# Replacements in an antibody Fv against a DUF952 protein

The target was a DUF952 domain-containing protein from Flavobacteriaceae.

Target sequence: MVLYEYMRLSDPQQWNELCNNGQIITHFASIDCKYSLYGLHKFIVEVELCITTDKIIGKKPFVETHAMEKYLGNFNIN

Starting Fv, with heavy (HC) and light (LC) chains each numbered sequentially: VH: QITLKESGPTLVKPTQTLTLTCTFSGFDLSEPFEQVSWIRQPPGKALEWLALINGVDGKYNNPSLKSRLTVTKDTSKNQVVLTMTNMDPVDTATYYCARFLQPSSRMYWGQGTLVTVSS VL: DIQMTQSPSSLSTSVGDRVTITCRASQGISKFLAWYQQKPGKAPKLLIYEATTLESGVASRFSGSGSGTDFTFTISSLQPEDVATYFCQQSFQNQWTFGQGTKLEIK

A model of the two together, with the target as the first chain:
């Protein structure tokens, strides 16, 4: 499944696909935000959580490396 | 506050079917990434994961026990039910249910229930 | 499945000593490893999650390090109440697997 096909799924179908076939990559947390990054097929899904309640706010699928900049700052390759 | 409690028979005869219920509170097992797992521990031995059910009705069983295990949920009652067929004395263990939310890495265990399988 | 190899299997040491327990995964699991304490007749108690993060209410003498395949659990100064079995668990995959455990005793 490619990103375009995933984005055509209904929202419940997208969650089902992510929860069953996604592979956790990393977490990012700061004062204001909390994200989990998942690998899914050949693309990435970023899941946002409420920092105070841990409730899932939403998800954003992508293939662009631009959206990964907040995660690269966390990794700080030496 | 998240809590889980296991209930069911404490004594089962060989060949019988074990049914255990996990009653929980403090989370909603219809939400994405919420999981309830069943884990057992034979006396003096390591923990063994049995099965899970998640918020999108995904079900996963330990392959070594796959045909013997069934996991279901009733979200209106906040319950998960494990059924394990053809019980044998080697299945004597403490059985736990546990909640996990992978995006937060938060994990919570029930107190466990000892199930003895003997004639 | 992902095998978790833990060492040592048992350890006997003195109050105040530093304790080190290791856990190796058969494949990369990033940081998705937890450490538990279990006392006889009790449910496992979570001490550390995501390899290094101390659970709320857990004493600061407990710590964890590592990522990928090699992980270390440390008690900086052993206390009498720390007598228990300790084990690791991976949560990288849905099928959880556990280390065999380290039985910790005081001389």
């Amino acid at each position: 499944m490619v990103l375009y096909e995933y984005m055509r799924l209904s929202d419940p179908q997208q969650w089902n696909e992510l929860c069953n076939n996604g592979q956790i990559i990393t977490h990012f947390a700061s004062i204001d935000c909390k994200y989990s990054l998942y690998g899914l097929h050949k693309f990435i899904v970023e899941v946002e959580l409420c920092i105070t309640t841990d409730k899932i706010i939403g998800k954003k699928p992508f293939v662009e490396t631009h959206a990964m900049e907040k995660y690269l700052g966390n990794f700080n390759i030496n | 506050q998240i809590t889980l409690k296991e209930s069911g028979p404490t004594l089962v005869k060989p060949t019988q079917t074990l049914t255990l219920t996990c009653t929980f509170s403090g989370f909603d097992l219809s939400e994405p990434f919420e999981q309830v797992s069943w884990i057992r521990q034979p006396p003096g031995k390591a923990l063994e994961w049995l099965a899970l059910i998640n918020g999108v009705d995904g079900k996963y069983n330990n392959p070594s026990l796959k045909s013997r295990l069934t996991v279901t949920k009733d979200t209106s009652k906040n319950q998960v039910v494990l059924t394990m067929t053809n019980m044998d004395p080697v299945d004597t263990a403490t059985y736990y249910c546990a909640r996990f939310l992978q995006p937060s890495s938060r994990m919570y265990w029930g107190q466990g229930t000892l199930v003895t399988v003997s004639s | 499945d992902i095998q978790m190899t833990q060492s040592p299997s048992s350890l006997s040491t003195s109050v105040g000593d530093r304790v080190t327990i290791t856990c190796r995964a058969s494949q990369g699991i990033s940081k998705f490893l937890a450490w538990y304490q279990q006392k006889p007749g009790k449910a496992p108690k979570l001490l550390i999650y995501e390899a290094t993060t101390l659970e709320s209410g857990v004493a600061s003498r407990f710590s964890g390090s590592g990522s990928g395949t090699d992980f270390t659990f440390t008690i900086s100064s052993l206390q009498p109440e720390d007598v228990a079995t300790y084990f690791c668990q991976q949560s990288f995959q849905n099928q959880w697997t556990f280390g065999q455990g380290t039985k910790l005793e005081i001389k």

All structures and effects on binding were computed, and none was tested by experiment.

## Step 1: HC P103D

Relative to the starting design, HC P103D greatly weakened the predicted association. This CDR-H3 proline had rested against target L49 while its backbone hydrogen-bonded to target H27 and S36. The variant could not be placed reliably, but aspartate plausibly loosened the loop and brought a charge against a nonpolar surface. Proline was retained.

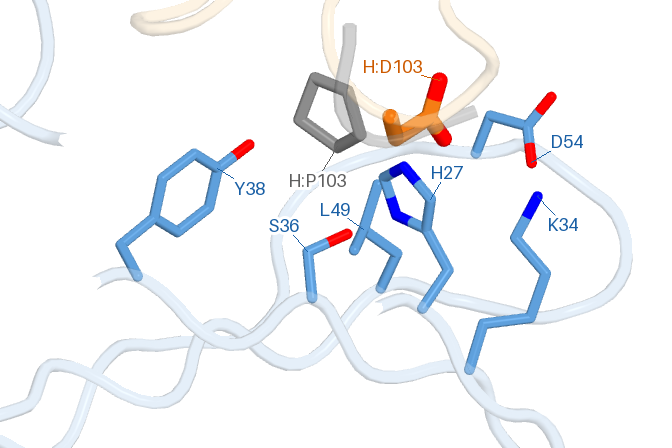
HC P103D is shown with target H27, S36 and L49, the old side chain in gray, the new in orange and target residues in blue. Here and below, any dashes link polar atoms that lie close in one sampled model; some don't hold up in repeat predictions, and the text doesn't count them.

## Step 2: HC F33W/LC E50R

Predicted affinity fell with HC F33W/LC E50R. HC F33, in CDR-H1, had nestled among target W15, L18, C19, Y38 and I56, while LC E50, in CDR-L2, had hydrogen-bonded to target H27. No dependable geometry emerged for the pair, which was dropped. Either the larger indole or the reversed charge could have been responsible.

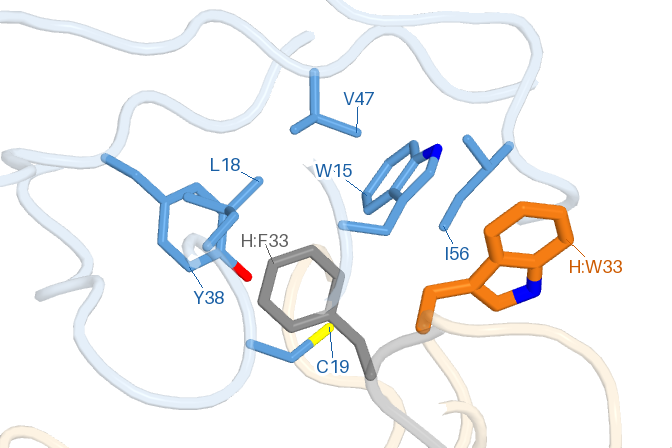
HC F33W is shown among target W15, L18, C19, Y38 and I56.

## Step 3: HC R106Y

HC R106Y made the Fv a poorer binder in the prediction. The CDR-H3 arginine had only grazed target D54, and the position of the tyrosine remained uncertain. Opposite charges attract even without close contact, so losing the positive charge may explain the decline. Arginine stayed.

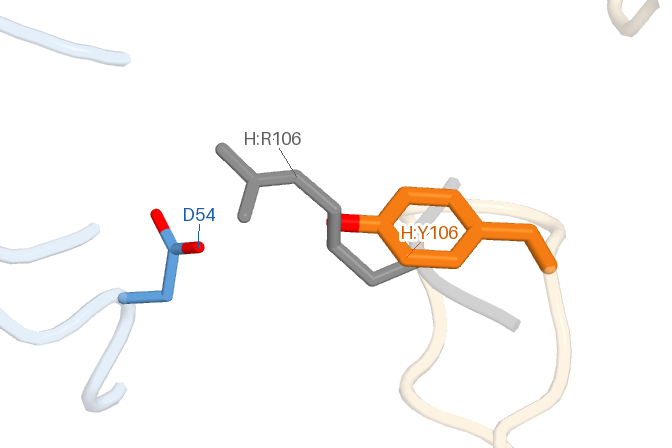
HC R106Y is shown with target D54.

## Step 4: HC N54G/S104Y

For the HC N54G/S104Y variant, predicted binding deteriorated sharply. HC N54, in CDR-H2, had hydrogen-bonded to target N20, and HC S104, in CDR-H3, had lain against target D54. Glycine removed the bonding amide and tyrosine added considerable bulk, but the modelled complex was too uncertain to show the consequences. Neither replacement was kept.

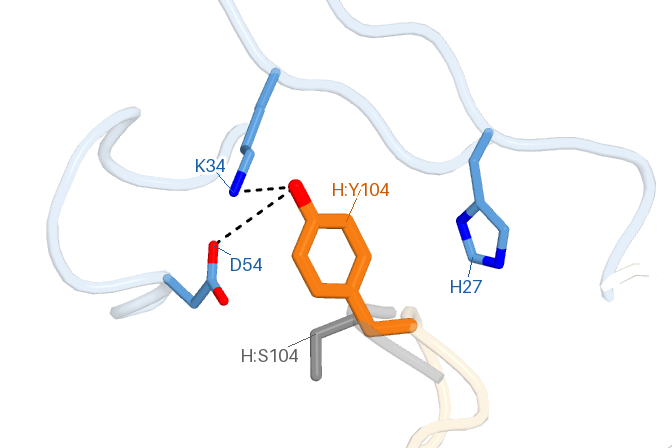
HC S104Y is shown with target H27, K34 and D54.

## Step 5: LC K31N

Relative to the running best, still the starting design, LC K31N strengthened the predicted association. The CDR-L1 lysine had brushed target T26 and H27, whereas asparagine made no lasting contact. Elsewhere, HC R106 gained a salt bridge to target D54, suggesting an indirect benefit from a small shift in fit. This variant became the running best.

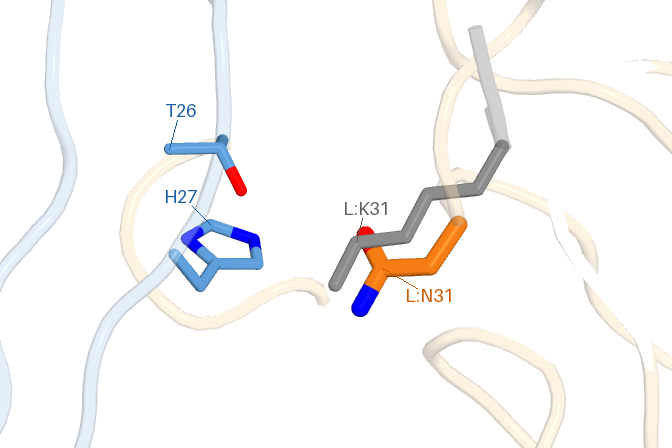
LC K31N is shown with target T26 and H27.

## Step 6: LC F32W

Computed affinity dropped steeply with LC F32W. The CDR-L1 phenylalanine had lain along a target strand, covering I24, I25, T26 and H27. Tryptophan yielded no trustworthy arrangement. Although also aromatic, its fused rings may have been too large to sit in the same space, and phenylalanine was retained.

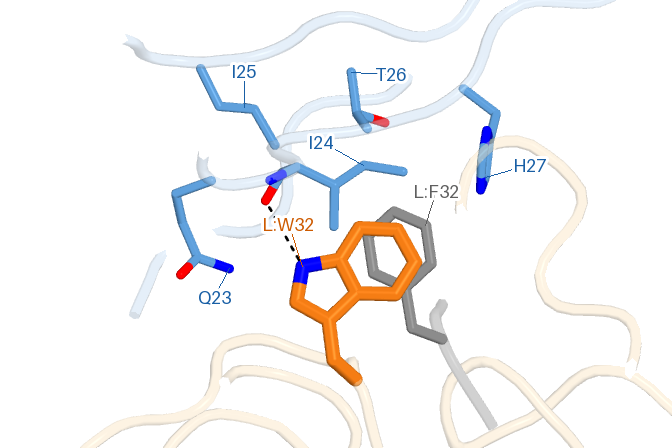
LC F32W is shown with target residues Q23 through H27.

## Step 7: HC R106K

HC R106K left the Fv binding about as well as before in the model. Lysine formed a salt bridge to target D54, as arginine had. Together with the tyrosine result, this suggested that positive charge mattered more here than the particular shape of arginine. The running best was unchanged.

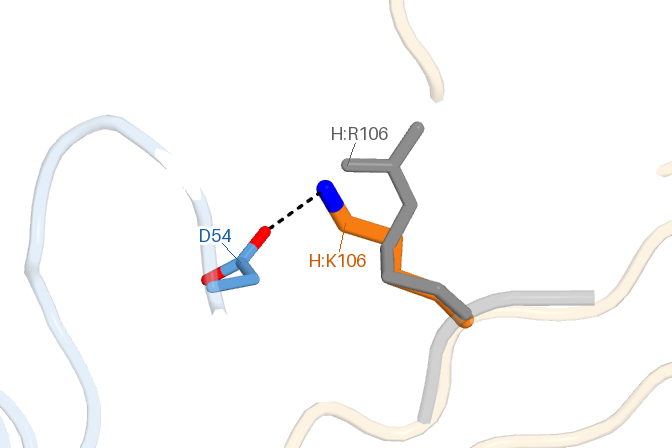
HC R106K is shown with target D54.

## Step 8: HC Y60Q

For the HC Y60Q variant, predicted binding improved. The CDR-H2 tyrosine had hydrogen-bonded to the backbone of target N20, while glutamine made no persistent contact. The contacts did not explain the gain, although a hydrogen bond can be worth little when water offers an equivalent partner. HC Y60Q was carried forward alongside LC K31N.

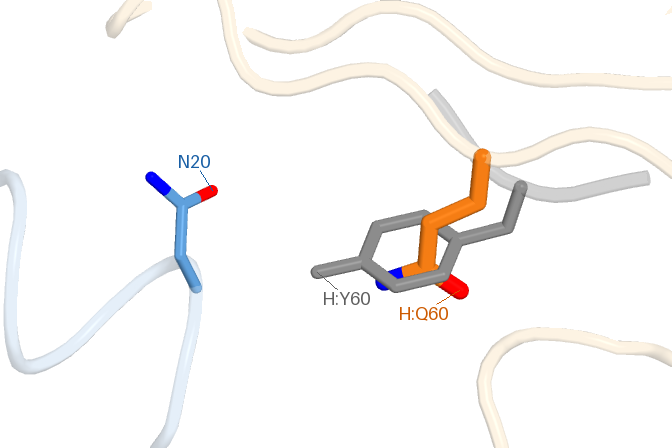
HC Y60Q is shown with target N20.

## Step 9: HC N54V/LC F32L

Relative to the running best, HC N54V/LC F32L greatly weakened the modelled association. Valine exchanged the hydrogen bond to target N20 for packing against C19. Leucine still reached target I24 and H27 but no longer I25 or T26. HC V56 also lost contact with target N16 and C19, and LC E50 lost its hydrogen bond to target H27. With both regions disturbed, neither replacement could be singled out, and both were discarded.

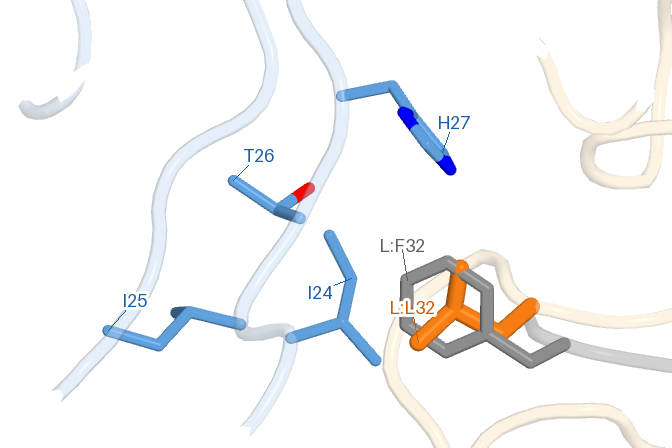
LC F32L is shown with target I24, I25, T26 and H27.

## Step 10: HC L101V/LC E50Q

Predicted affinity was much lower with HC L101V/LC E50Q. HC L101, in CDR-H3, had scarcely reached target D54 and I56, whereas LC E50 had both packed against and hydrogen-bonded to target H27. The new contacts could not be established. A shorter side chain at HC 101 or a neutral partner for the histidine might have been costly, and the pair was set aside.

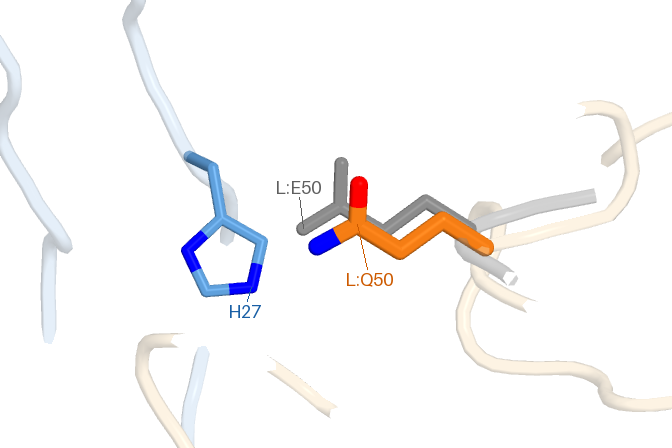
LC E50Q is shown with target H27.

## Step 11: HC N54Y/G58N

HC N54Y/G58N made the Fv bind less well in the model. Tyrosine preserved a hydrogen bond to target N20, packed against C19 and bonded to its backbone. Asparagine bonded to target N16 and N20, where glycine had only skimmed N20. However, HC V56 lost its packing against target N16 and C19, so the added polar contacts may have come at the expense of close fit. Neither replacement was adopted.

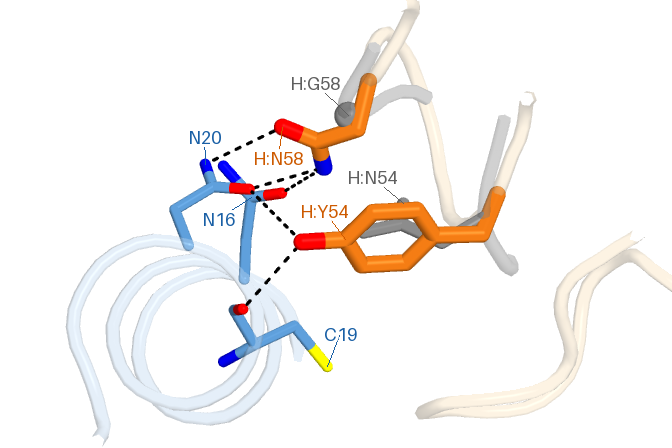
HC N54Y/G58N is shown with target N16, C19 and N20.

## Step 12: HC P32R/S104K

For the HC P32R/S104K variant, computed binding deteriorated severely. Arginine in CDR-H1 still met target W15, and lysine still lay against target D54, without forming a salt bridge. Target Y38 lost its hydrogen bond with HC Q102 and its packing with HC P103. A potentially repulsive approach between HC R106 and target K34 also disappeared, apparently without compensating. The pair was dropped.

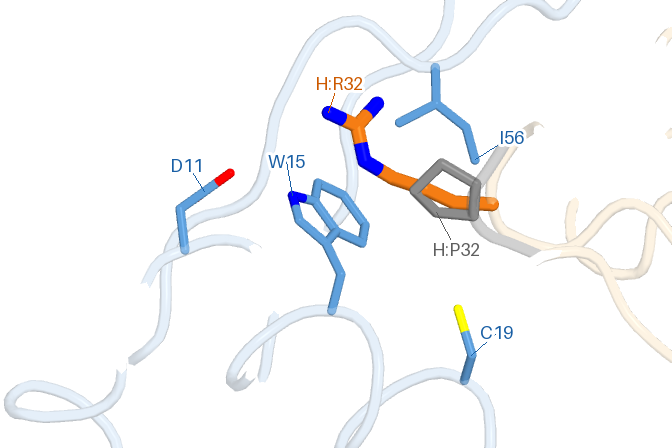
HC P32R is shown with target D11, W15, C19 and I56.

## Step 13: HC S105G

Relative to the running best, HC S105G weakened the predicted association. The CDR-H3 serine had hydrogen-bonded to target H27, and glycine maintained no contact. Loss of that bond, perhaps with added loop flexibility, was the likely cause. Serine was kept.

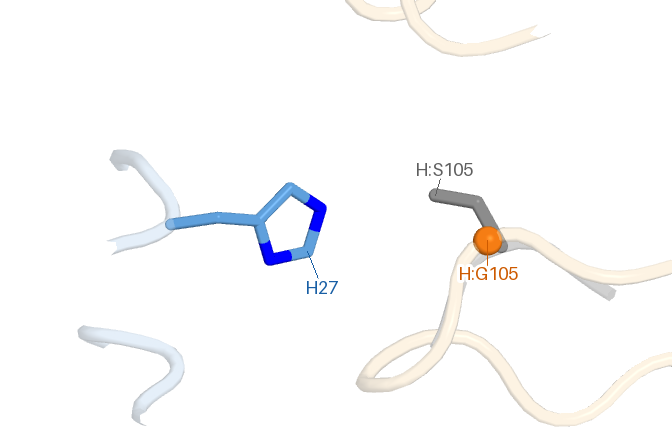
HC S105G is shown with target H27.

## Step 14: HC P32L

Modelled affinity fell sharply with HC P32L. Leucine preserved the contact with target W15 and also reached C19, but HC P103 lost its packing against target Y38. The same loss had accompanied the arginine-containing variant, suggesting that the compact proline helped seat the neighbouring loops. HC P32 remained.

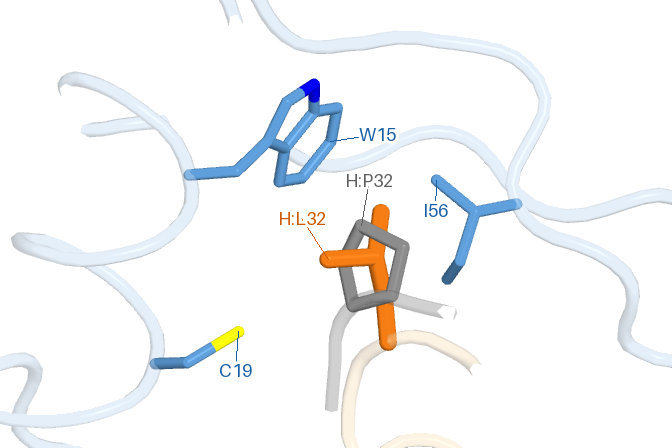
HC P32L is shown with target W15, C19 and I56.

## Step 15: HC S104T

HC S104T made little difference to predicted binding. Threonine lay against target D54 as serine had, so an extra methyl group seemed tolerable. HC P103 again lost its packing against target Y38, indicating that this loss alone could not explain the results at HC 32. The running best kept serine.

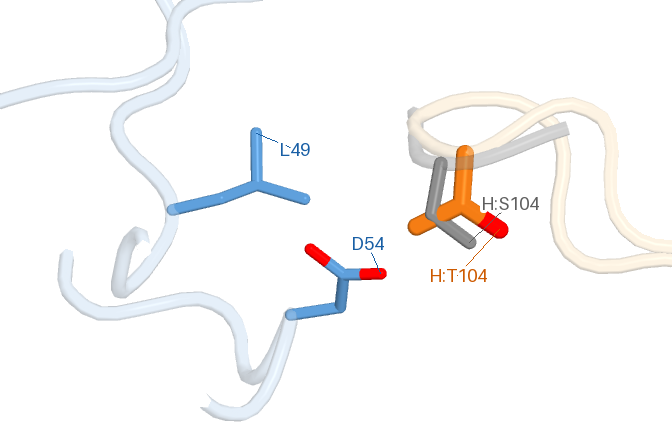
HC S104T is shown with target L49 and D54.

## Step 16: HC G58L

For the HC G58L variant, predicted binding became far poorer. The CDR-H2 glycine had made only glancing contact with target N20, and leucine merely skimmed C19 and N20, leaving the decline unexplained by contacts. The loop may have needed a backbone conformation most accessible to glycine, which would also fit the asparagine-containing variant. Glycine stayed.

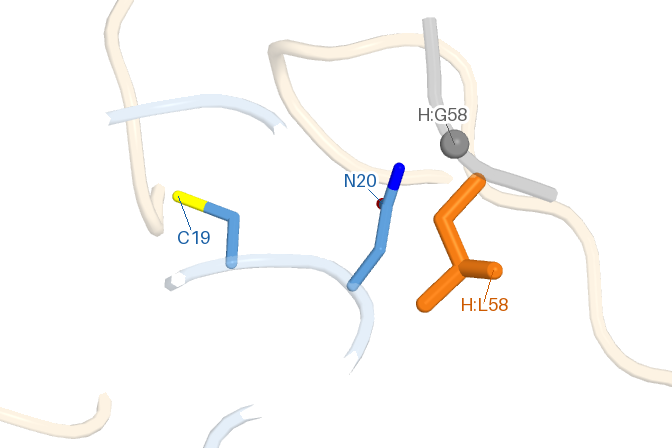
HC G58L is shown with target C19 and N20.

## Step 17: HC L101F/LC N31K

Relative to the running best, HC L101F/LC N31K strengthened the predicted association. Phenylalanine packed against target L49 and I56, where leucine had only grazed D54 and I56. The restored lysine leaned on target H27, which asparagine had not engaged.

New hydrogen bonds joined the HC Q102 backbone to target H27 and HC S104 to target D54. Those from HC Q102 to target Y38 and from the HC P103 backbone to target S36 disappeared, as did the contact of HC F33 with target I56. Fuller nonpolar packing was a plausible benefit, but HC L101F was never tried alone. The pair entered the running best.

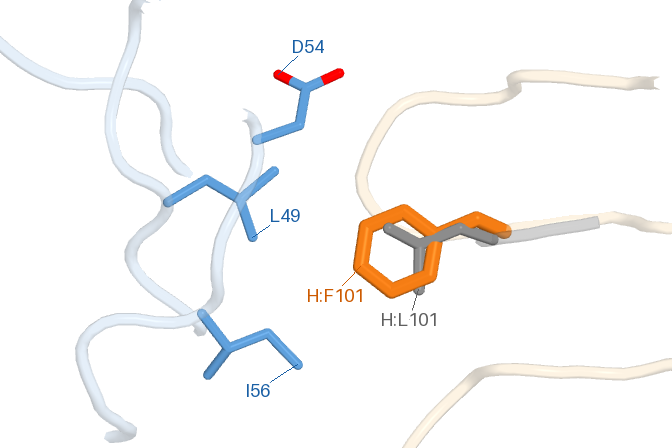
HC L101F is shown with target L49, D54 and I56.

## Step 18: HC Q102H/R106G

HC Q102H/R106G made the Fv a much poorer binder in the prediction. Glutamine had packed against target I24 and Y38 and bonded through its backbone to H27. Histidine instead lay against target H27 and S36, bonding to the latter, while glycine gave up arginine's marginal contact with target D54.

Hydrogen bonds from HC S104 to target D54 and from LC S30 to the target I25 backbone were also lost, along with the packing of LC K31 against target H27. This suggested a broader shift in fit, attributable only to the pair, which was discarded.

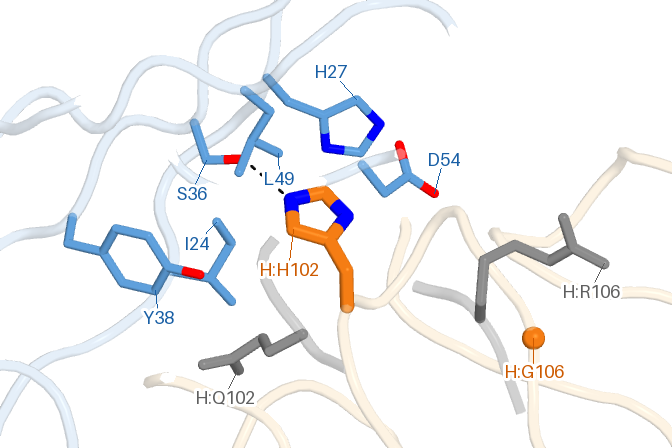
HC Q102H/R106G is shown with target I24, H27, S36, Y38 and D54.

## The resulting design

The overall best came from step 17 and was predicted to bind far better than the start. Because LC 31 had returned to lysine, it differed from the start only by HC Y60Q/L101F.

Final sequence: VH: QITLKESGPTLVKPTQTLTLTCTFSGFDLSEPFEQVSWIRQPPGKALEWLALINGVDGKQNNPSLKSRLTVTKDTSKNQVVLTMTNMDPVDTATYYCARFFQPSSRMYWGQGTLVTVSS VL: DIQMTQSPSSLSTSVGDRVTITCRASQGISKFLAWYQQKPGKAPKLLIYEATTLESGVASRFSGSGSGTDFTFTISSLQPEDVATYFCQQSFQNQWTFGQGTKLEIK

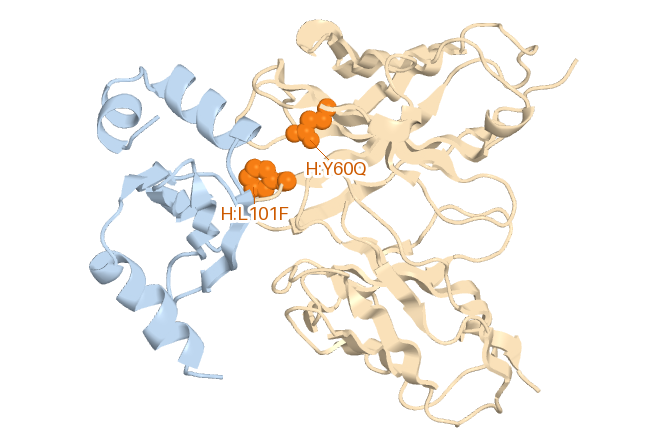
The final complex is shown with the target in pale blue, the binder in pale orange and side chains that differ from the start as orange spheres.

## What the predictions favored

At the target helix spanning W15 to N20, the predictions favored compact HC P32 against W15, the phenyl ring of HC F33 among W15, L18, C19 and nearby Y38, and HC V56 against N16 and C19. The small amide of HC N54 suited target N20. Glycine was preferred at HC 58, and glutamine over tyrosine at HC 60.

Along the target strand from Q23 to H27, LC F32 and F92 supplied aromatic packing. Target H27 was a hub for hydrogen bonds, engaging acidic LC E50 and the backbone of HC Q102 and P103, and serine was preferred to glycine at nearby HC 105. The best design placed aromatic HC F101 against target L49 and I56. Near target D54, a small hydroxyl side chain suited HC 104 and a positive charge suited HC 106.

The predictions argued against aspartate at HC 103, bulkier residues at HC 32 or 58, and tryptophan at LC 32. Extra hydrogen bonds did not by themselves ensure a gain, and the favored design combined close nonpolar packing with the prolines and glycine that probably shaped its loops.